Designing a nanobody against a bacterial nucleotide pyrophosphohydrolase

Target sequence: MKITKEAFNDLIQIERNAQDEKWGEQRHSDEKWLAIILEELGETAEAVLEKNDEALLAEAVQVAAVLQNWVTSRDFFFKTETDNREPHQ

Starting nanobody, numbered sequentially along the chain: QVQLVESGGGLVQAGGSLRLSCGASGTTSNIYFLGWYRQASGKQRELVASIWNGELILYADSVKGRFTISRDNAKNTVYLQMNSLKPEDTAVYYCKANSKVGGRHYQYWGQGTQVTVSS

Co-folded model of the target and the binder:
């Protein structure tokens, strides 16, 4: 069975909706979000080693859902910085 | 833990219909996958139909349009309605559940029910 882009995207959105209903808006530092993703990637690796495709798909969805939440929960400052090679004072 | 019990298998003529039932008991609140697998003699067990997170339904191409998976949450029961059966659908059908608790995945299988489609 091949999982389509559409099916995978649907699973991600279903997971995001369930997380929002369960925990509401989540606020974490960038370091915490990264730690959460690393934990889910560890669980993904376990699913690969066990050859458990249902778990693998579930963990891939979890990783994508956390990434989506991280990106959408913070501000991005798409600004051109002043030259950061300023002379030593 | 989760226990799964299938029923509804049997002998049917080609073109006929059967409805399989899978009753789930135990701790079912963490189940993210419910599905039907089948294993024909001498072949690998294959996924036929599944419900993911109680919402997304996926079918194998070989059964699309003929089989319908559904769930009755009040009865903790998953069904597989099999229509337009072919001799190639002959197999042992297994119900499967997957759960995730405390970061760990668990798999639960039923004992299987035989479906035989005669030509």

The structures here are computed rather than measured, so read every effect on binding as a prediction.

Trial 1. Q: What does N53L, in the binder's CDR2, do? A: It is expected to help. Binder Asn53 rests against target Ile14, while leucine also reaches target Leu11 and Glu15. A nonpolar side chain probably suits this helical patch of leucine and isoleucine better than an amide, which is costly to take out of water. This design becomes the running best.

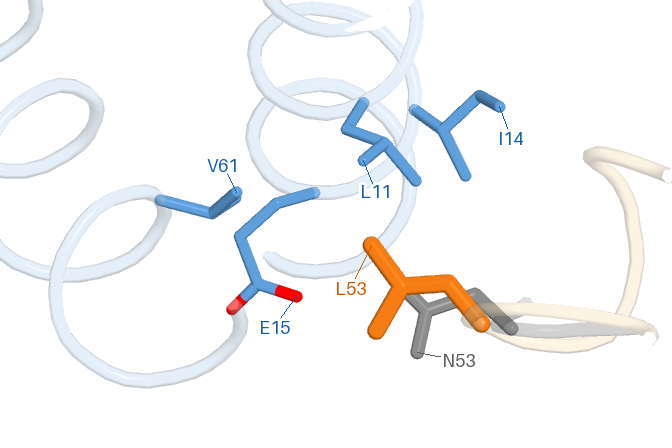
N53L beside target Leu11, Ile14, Glu15 and Val61, with the old side chain gray, the new one orange and the target's residues blue. Only one of the repeated predictions is pictured each time, with dashes for its possible hydrogen bonds; only those that persist from model to model count as bonds in the text.

Trial 2. Q: How does Y32D/L56K/G103E, with a change in each CDR, fare? A: Predicted affinity is far lower. Binder Asp32 gives up the tyrosine's contact with target Ala58, Glu103 brings negative charge close to target Glu39 and Glu43, and binder Asn98 slips off target Glu54. Binder Lys56 keeps the leucine's contacts and adds a salt bridge to target Asp10. Lost packing and charge repulsion plausibly outweigh that gain, and the changes are dropped.

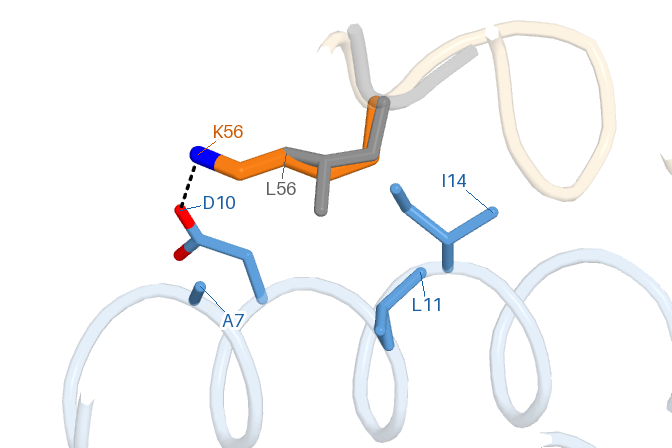
L56K with target Ala7, Asp10, Leu11 and Ile14.

Trial 3. Q: What happens with G103W in CDR3? A: The design ranks worse and is set aside. Binder Gly103 only grazes target Glu43, whereas tryptophan lies against both Glu39 and Glu43. The extra contact may be a poor bargain, since a large ring can shield carboxylates from water without balancing their charge. The loop may also need glycine's flexibility.

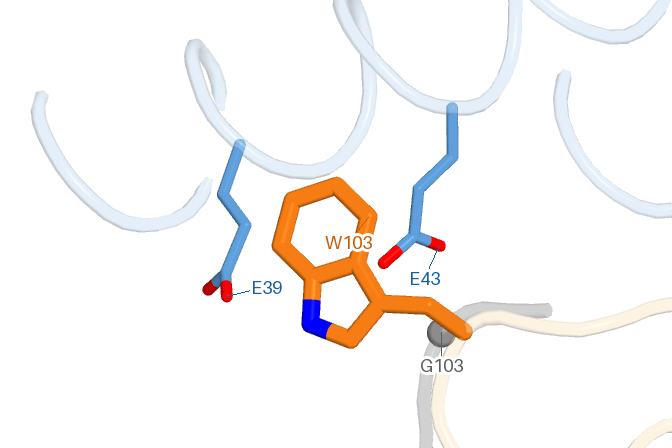
G103W near target Glu39 and Glu43.

Trial 4. Q: What comes of F33M/L58M, in CDR1 and CDR2? A: Predicted affinity is higher. Binder Met58 keeps the leucine's contact with target Met1 and extends to Ile3, a good match for a flexible, nonpolar chain. Binder Met33 makes much less contact with target Glu54 than phenylalanine does, while binder Asn98 goes from simply touching Glu54 to hydrogen bonding with it. Either change could be responsible, and both enter the running best.

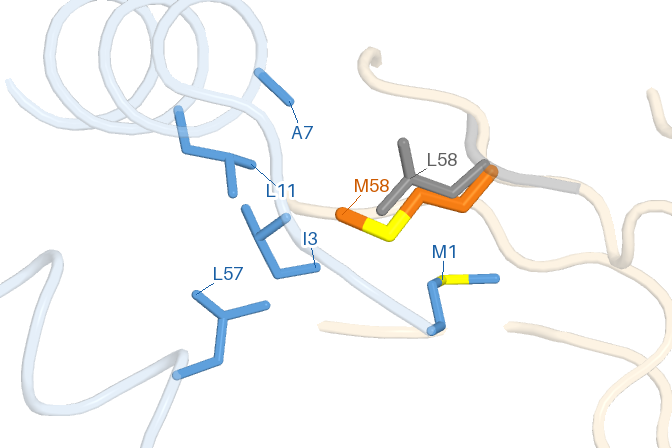
L58M among target Met1, Ile3, Ala7, Leu11 and Leu57.

Trial 5. Q: How do the aromatic changes Y32F/L56W turn out? A: They are expected to hurt. Binder Phe32 still meets target Ala58, though without the tyrosine's hydroxyl. Binder Trp56 stays on target Ala7 and Leu11 but trades Asp10 for Ile14, and nearby binder Met58 loses target Ile3. The bulky ring may disturb its neighbor, but the missing hydroxyl could also matter. Neither change is kept.

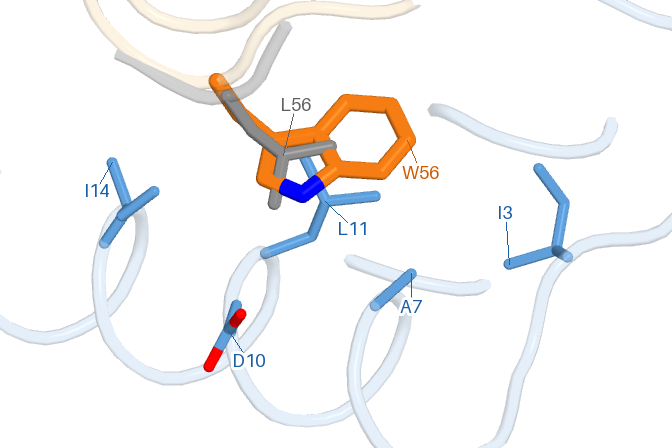
L56W with target Ile3, Ala7, Asp10, Leu11 and Ile14.

Trial 6. Q: What is the effect of W52N/L56F/H105G, in CDR2 and CDR3? A: The design ranks far worse, and no reliable bound arrangement emerges. In the running best, binder Trp52 covers target Glu54 and Leu57, Leu56 meets target Ala7, Asp10 and Leu11, and His105 touches target Ala55 and hydrogen bonds to Glu59. Shrinking both the tryptophan and the histidine may remove too much support, although the new contacts cannot be read. The changes are discarded.

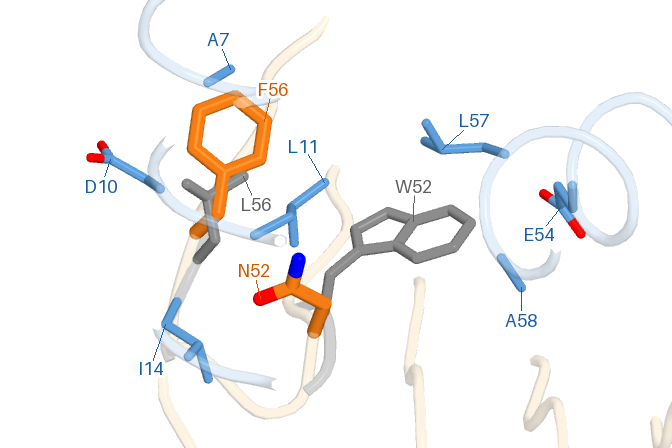
L56F and W52N, overlaid on the earlier design's pose, with target Ala7, Asp10, Leu11, Ile14, Glu54, Leu57 and Ala58.

Trial 7. Q: And W52Y/K96N/H105V, in the same loops? A: Predicted affinity falls steeply, with the binder's placement again uncertain. Tyrosine keeps a ring at binder position 52, but asparagine cannot reproduce the salt bridge from binder Lys96 to target Glu54. Nor can a valine side chain hydrogen bond to target Glu59 as binder His105 does. Losing partners for these glutamates is a plausible cause, and the running best stands.

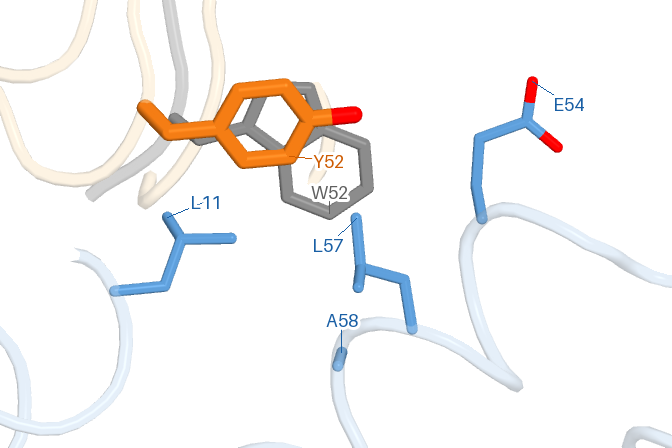
W52Y beside target Leu11, Glu54, Leu57 and Ala58.

Trial 8. Q: What does L56Y do on its own? A: The design ranks about the same. Binder Tyr56 retains the leucine's contacts with target Ala7, Asp10 and Leu11 and adds Ile14. This stretch of helix apparently has room for the ring, but the wider coverage brings no clear predicted gain. The running best keeps Leu56.

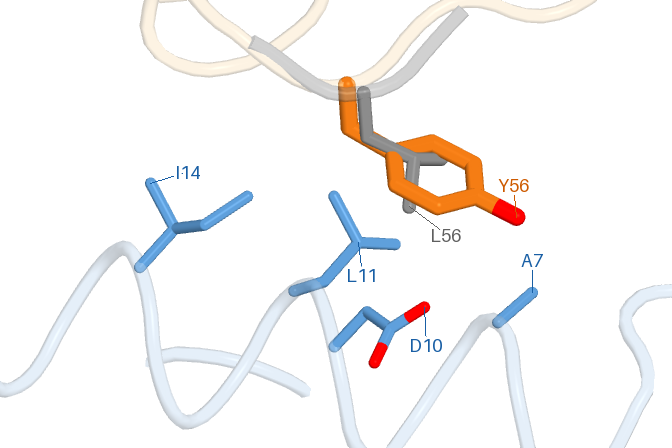
L56Y against target Ala7, Asp10, Leu11 and Ile14.

Trial 9. Q: Where does L56I/Y59H/G103N, in CDR2 and CDR3, lead? A: Predicted affinity is lower. Binder Ile56 keeps target Asp10 and Leu11 and gains Ile14 but leaves Ala7. Binder His59, like the tyrosine before it, only brushes target Met1, and binder Asn103 makes fuller contact with target Glu43. The shift away from Ala7 or the loss of glycine could explain the decline. None of the changes carries forward.

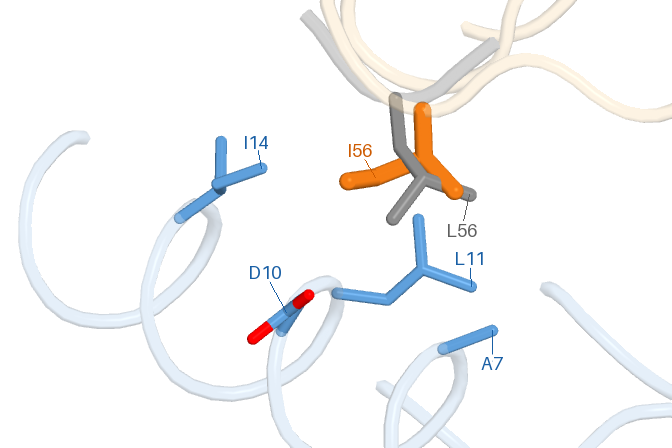
L56I with target Ala7, Asp10, Leu11 and Ile14.

Trial 10. Q: How does L53V/G103E/H105N compare with the running best? A: It ranks far worse, and the model yields no dependable complex. Valine has less reach than binder Leu53, which spans target Leu11, Ile14 and Glu15. Binder Glu103 puts an acid where glycine sits near target Glu43, and Asn105 may not reproduce the histidine's hydrogen bond to target Glu59. These remain possible explanations only, and the design is dropped.

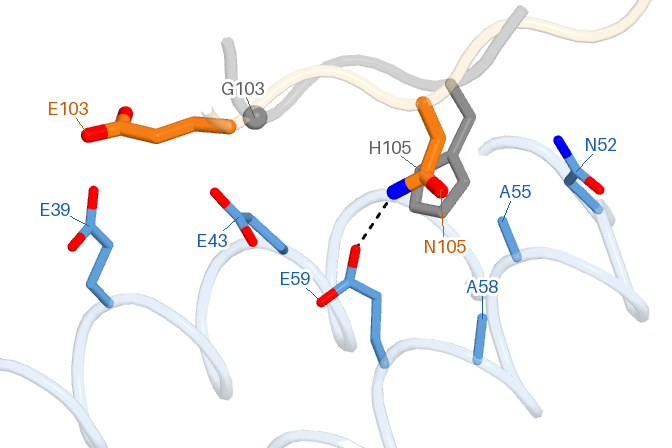
H105N and G103E with target Glu39, Glu43, Asn52, Ala55, Ala58 and Glu59.

Trial 11. Q: What follows from L53N/N98I, in CDR2 and CDR3? A: The pair is expected to hurt badly. Restoring binder Asn53 gives up target Leu11 and Glu15, leaving only Ile14. Binder Ile98 lies against target Glu54, replacing the asparagine's hydrogen bond with nonpolar contact. Trial 1 suggests that the reversal at position 53 accounts for some of the loss, and the missing bond may add to it. Leu53 and Asn98 stay.

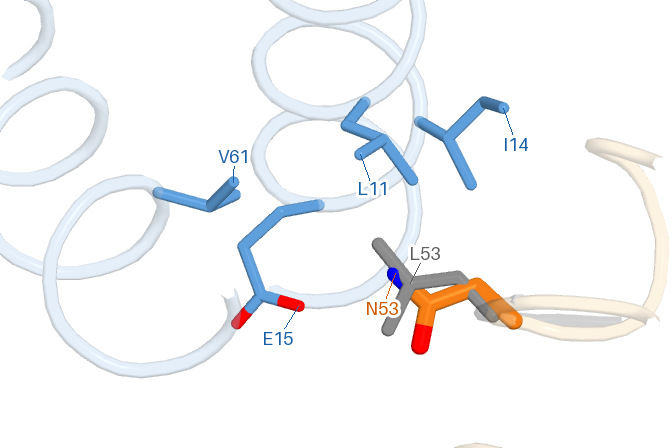
L53N beside target Leu11, Ile14, Glu15 and Val61.

Trial 12. Q: What about L56Y/M58F/R104K, in CDR2 and CDR3? A: This design ranks better. Binder Phe58 keeps target Met1 and Ile3 and also reaches Leu11 and Leu57, bridging nonpolar residues from the target's N-terminal loop and its helices. Binder Tyr56 adds target Ile14, and binder Trp52 picks up target Ala58. Neither arginine nor lysine at binder position 104 holds a steady contact. Since L56Y alone is neutral, Phe58 is the likeliest contributor, though it is not isolated. All three changes join the running best.

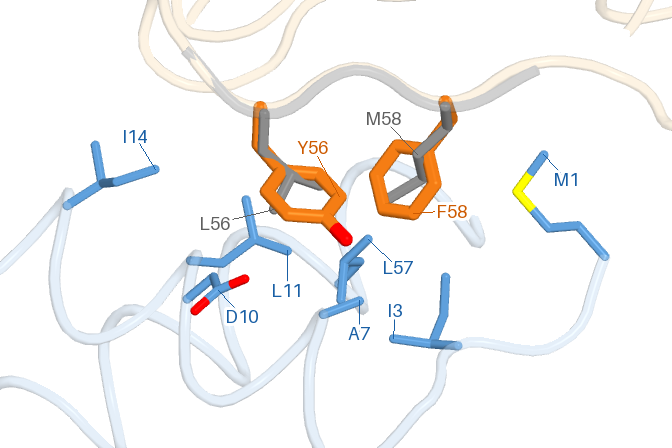
M58F and L56Y with target Met1, Ile3, Ala7, Asp10, Leu11, Ile14 and Leu57.

Trial 13. Q: How does Y32D/Y56I, in CDR1 and CDR2, fare? A: Predicted affinity is much lower. Binder Asp32 only skims target Ala58, where the tyrosine sits snugly. Binder Ile56 loses target Ala7, and binder Phe58 comes away from target Leu57. Packing thins in both loops, and an added acid is probably unwelcome on a surface so rich in glutamate. Both tyrosines are retained.

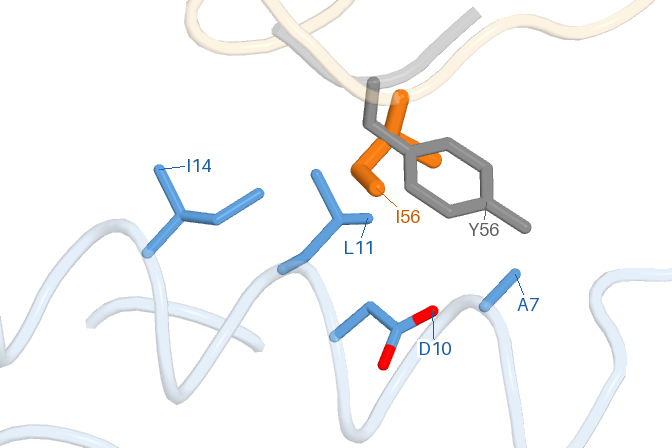
Y56I against target Ala7, Asp10, Leu11 and Ile14.

Trial 14. Q: What is the result of W52L/F58V/H105R? A: The design ranks far worse and has no trustworthy binding orientation. Binder Trp52 and Phe58 together cover target Met1, Ile3, Leu11, Glu54, Leu57 and Ala58, and smaller aliphatic side chains may leave gaps there. Arginine could in principle pair with target Glu59 in place of binder His105, but its contacts cannot be judged here. The running best is unchanged.

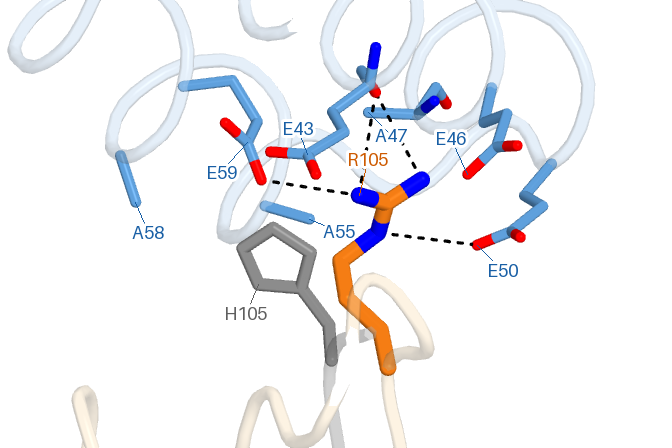
H105R with target Glu43, Glu46, Ala47, Glu50, Ala55, Ala58 and Glu59.

Trial 15. Q: What do the CDR2 and CDR3 changes E55Y/G103K/H105I do? A: Together they are expected to hurt a great deal. Binder Tyr55 touches target Ile14 as the glutamate does. Binder Lys103 lies along target Glu39 and Glu43, forming a salt bridge with Glu39. Binder Ile105 still meets target Ala55 and Glu59 but lacks the histidine's hydrogen bond. Losing that bond or the glycine may cost more than the new ion pair supplies, and the changes are not kept.

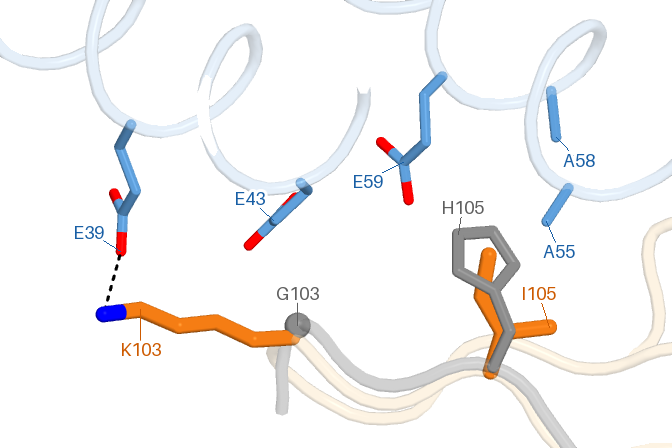
H105I and G103K with target Glu39, Glu43, Ala55, Ala58 and Glu59.

Trial 16. Q: How does Y32M/F58V turn out? A: Predicted affinity drops sharply. Binder Met32 still touches target Ala58, but Val58 holds only target Met1, giving up Ile3, Leu11 and Leu57. Binder Trp52 also loses target Ala58 and Leu53 loses target Leu11, while binder Asn98 gains some packing against target Glu54. Valine seems too short to fill the site and support its neighbors, although Y32M may share the blame. The design is discarded.

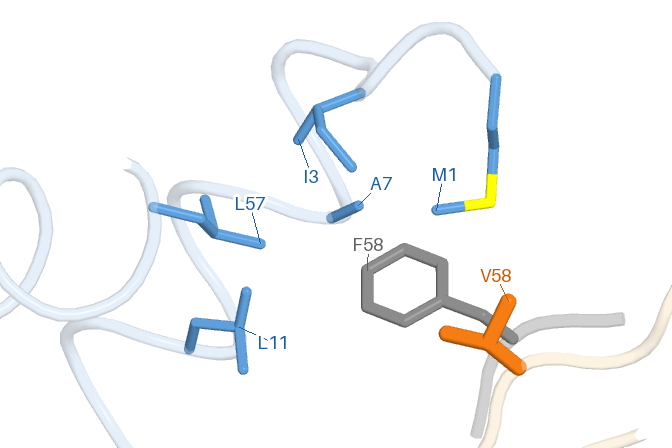
F58V among target Met1, Ile3, Ala7, Leu11 and Leu57.

Trial 17. Q: What does F58W do by itself? A: It ranks far worse. Binder Trp58 meets target Met1, Ile3, Leu11 and Leu57, just as phenylalanine does, so the contacts do not explain the loss. The larger ring may fit awkwardly, or its polar nitrogen may lack a partner in these nonpolar surroundings. Phe58 stays.

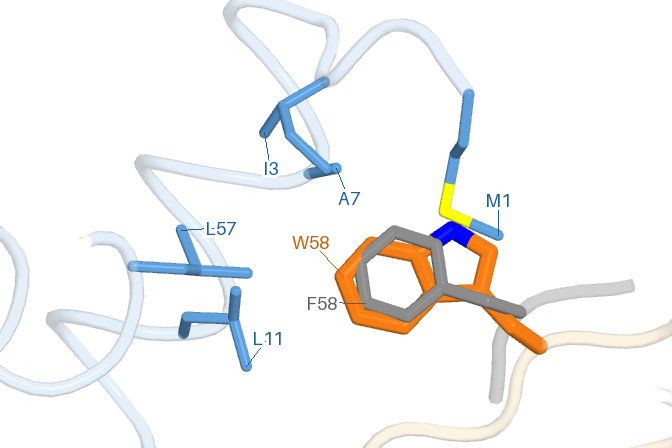
F58W among target Met1, Ile3, Ala7, Leu11 and Leu57.

Trial 18. Q: What happens with Y56I/K100D/H105R? A: Predicted affinity is far lower. Binder Lys100 forms salt bridges with target Glu40, Glu43 and Glu59, whereas Asp100 makes no lasting contact and carries the same charge as that cluster. Binder Ile56 again leaves target Ala7. Binder Arg105 moves from target Ala55 to Ala58 and swaps the hydrogen bond to Glu59 for a salt bridge. The charge reversal is a likely cause, though not isolated, and the changes are dropped.

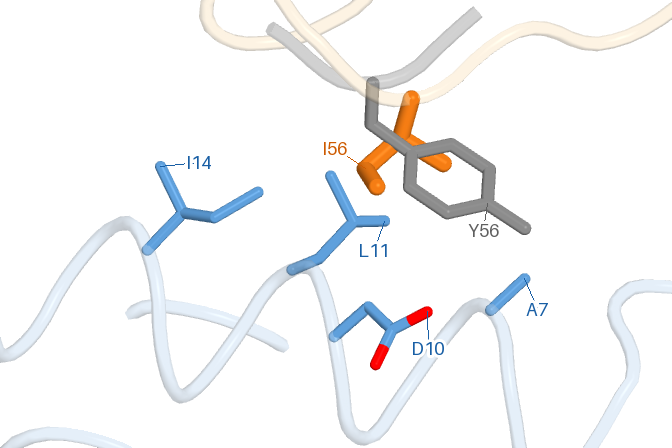
Y56I beside target Ala7, Asp10, Leu11 and Ile14.

The best design overall comes from trial 12. It carries F33M/N53L/L56Y/L58F/R104K relative to the starting nanobody, ranks far better than that start, and has a confidently predicted interface.

Final sequence: QVQLVESGGGLVQAGGSLRLSCGASGTTSNIYMLGWYRQASGKQRELVASIWLGEYIFYADSVKGRFTISRDNAKNTVYLQMNSLKPEDTAVYYCKANSKVGGKHYQYWGQGTQVTVSS

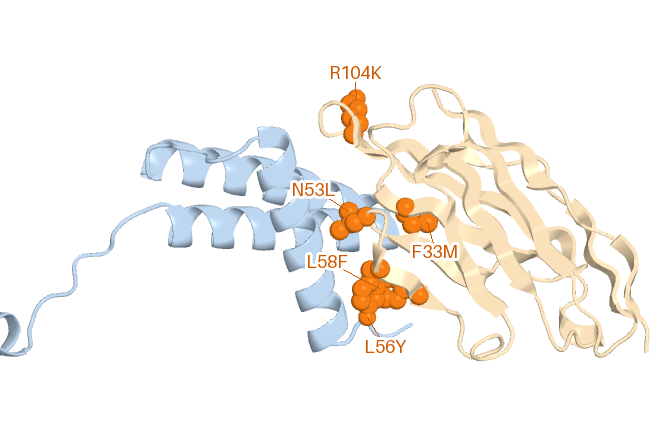
The whole final complex, with the target pale blue, the binder pale orange and the side chains that differ from the start as orange spheres.

For this target, the predictions favor well-fitted nonpolar side chains in CDR2 and positive or hydrogen-bonding ones in CDR3. In CDR2, they prefer leucine to asparagine at binder position 53, against target Leu11 and Ile14. At binder position 58, phenylalanine appears to be the right size for the site formed by target Met1, Ile3, Leu11 and Leu57. Binder position 56 accepts leucine or tyrosine along the helix from target Ala7 onward. Binder Trp52, over target Leu57 and Ala58, and Tyr32, on Ala58, look worth keeping, though neither is changed alone.

On the acidic side, the favored design meets target Glu54 with a salt bridge from binder Lys96 and hydrogen bonds from binder Asn98 and framework Tyr37. Binder Lys100 pairs with target Glu40, Glu43 and Glu59, and binder His105 hydrogen bonds to Glu59. Every design that replaces Lys96, Asn98, Lys100 or His105 ranks far worse, always with other changes present.

The predictions argue against acids facing the target's glutamates, tryptophan or valine at binder position 58, and replacing binder Gly103. They also suggest judging a change by fit and chemistry, since an added contact or salt bridge often comes with no gain in predicted affinity.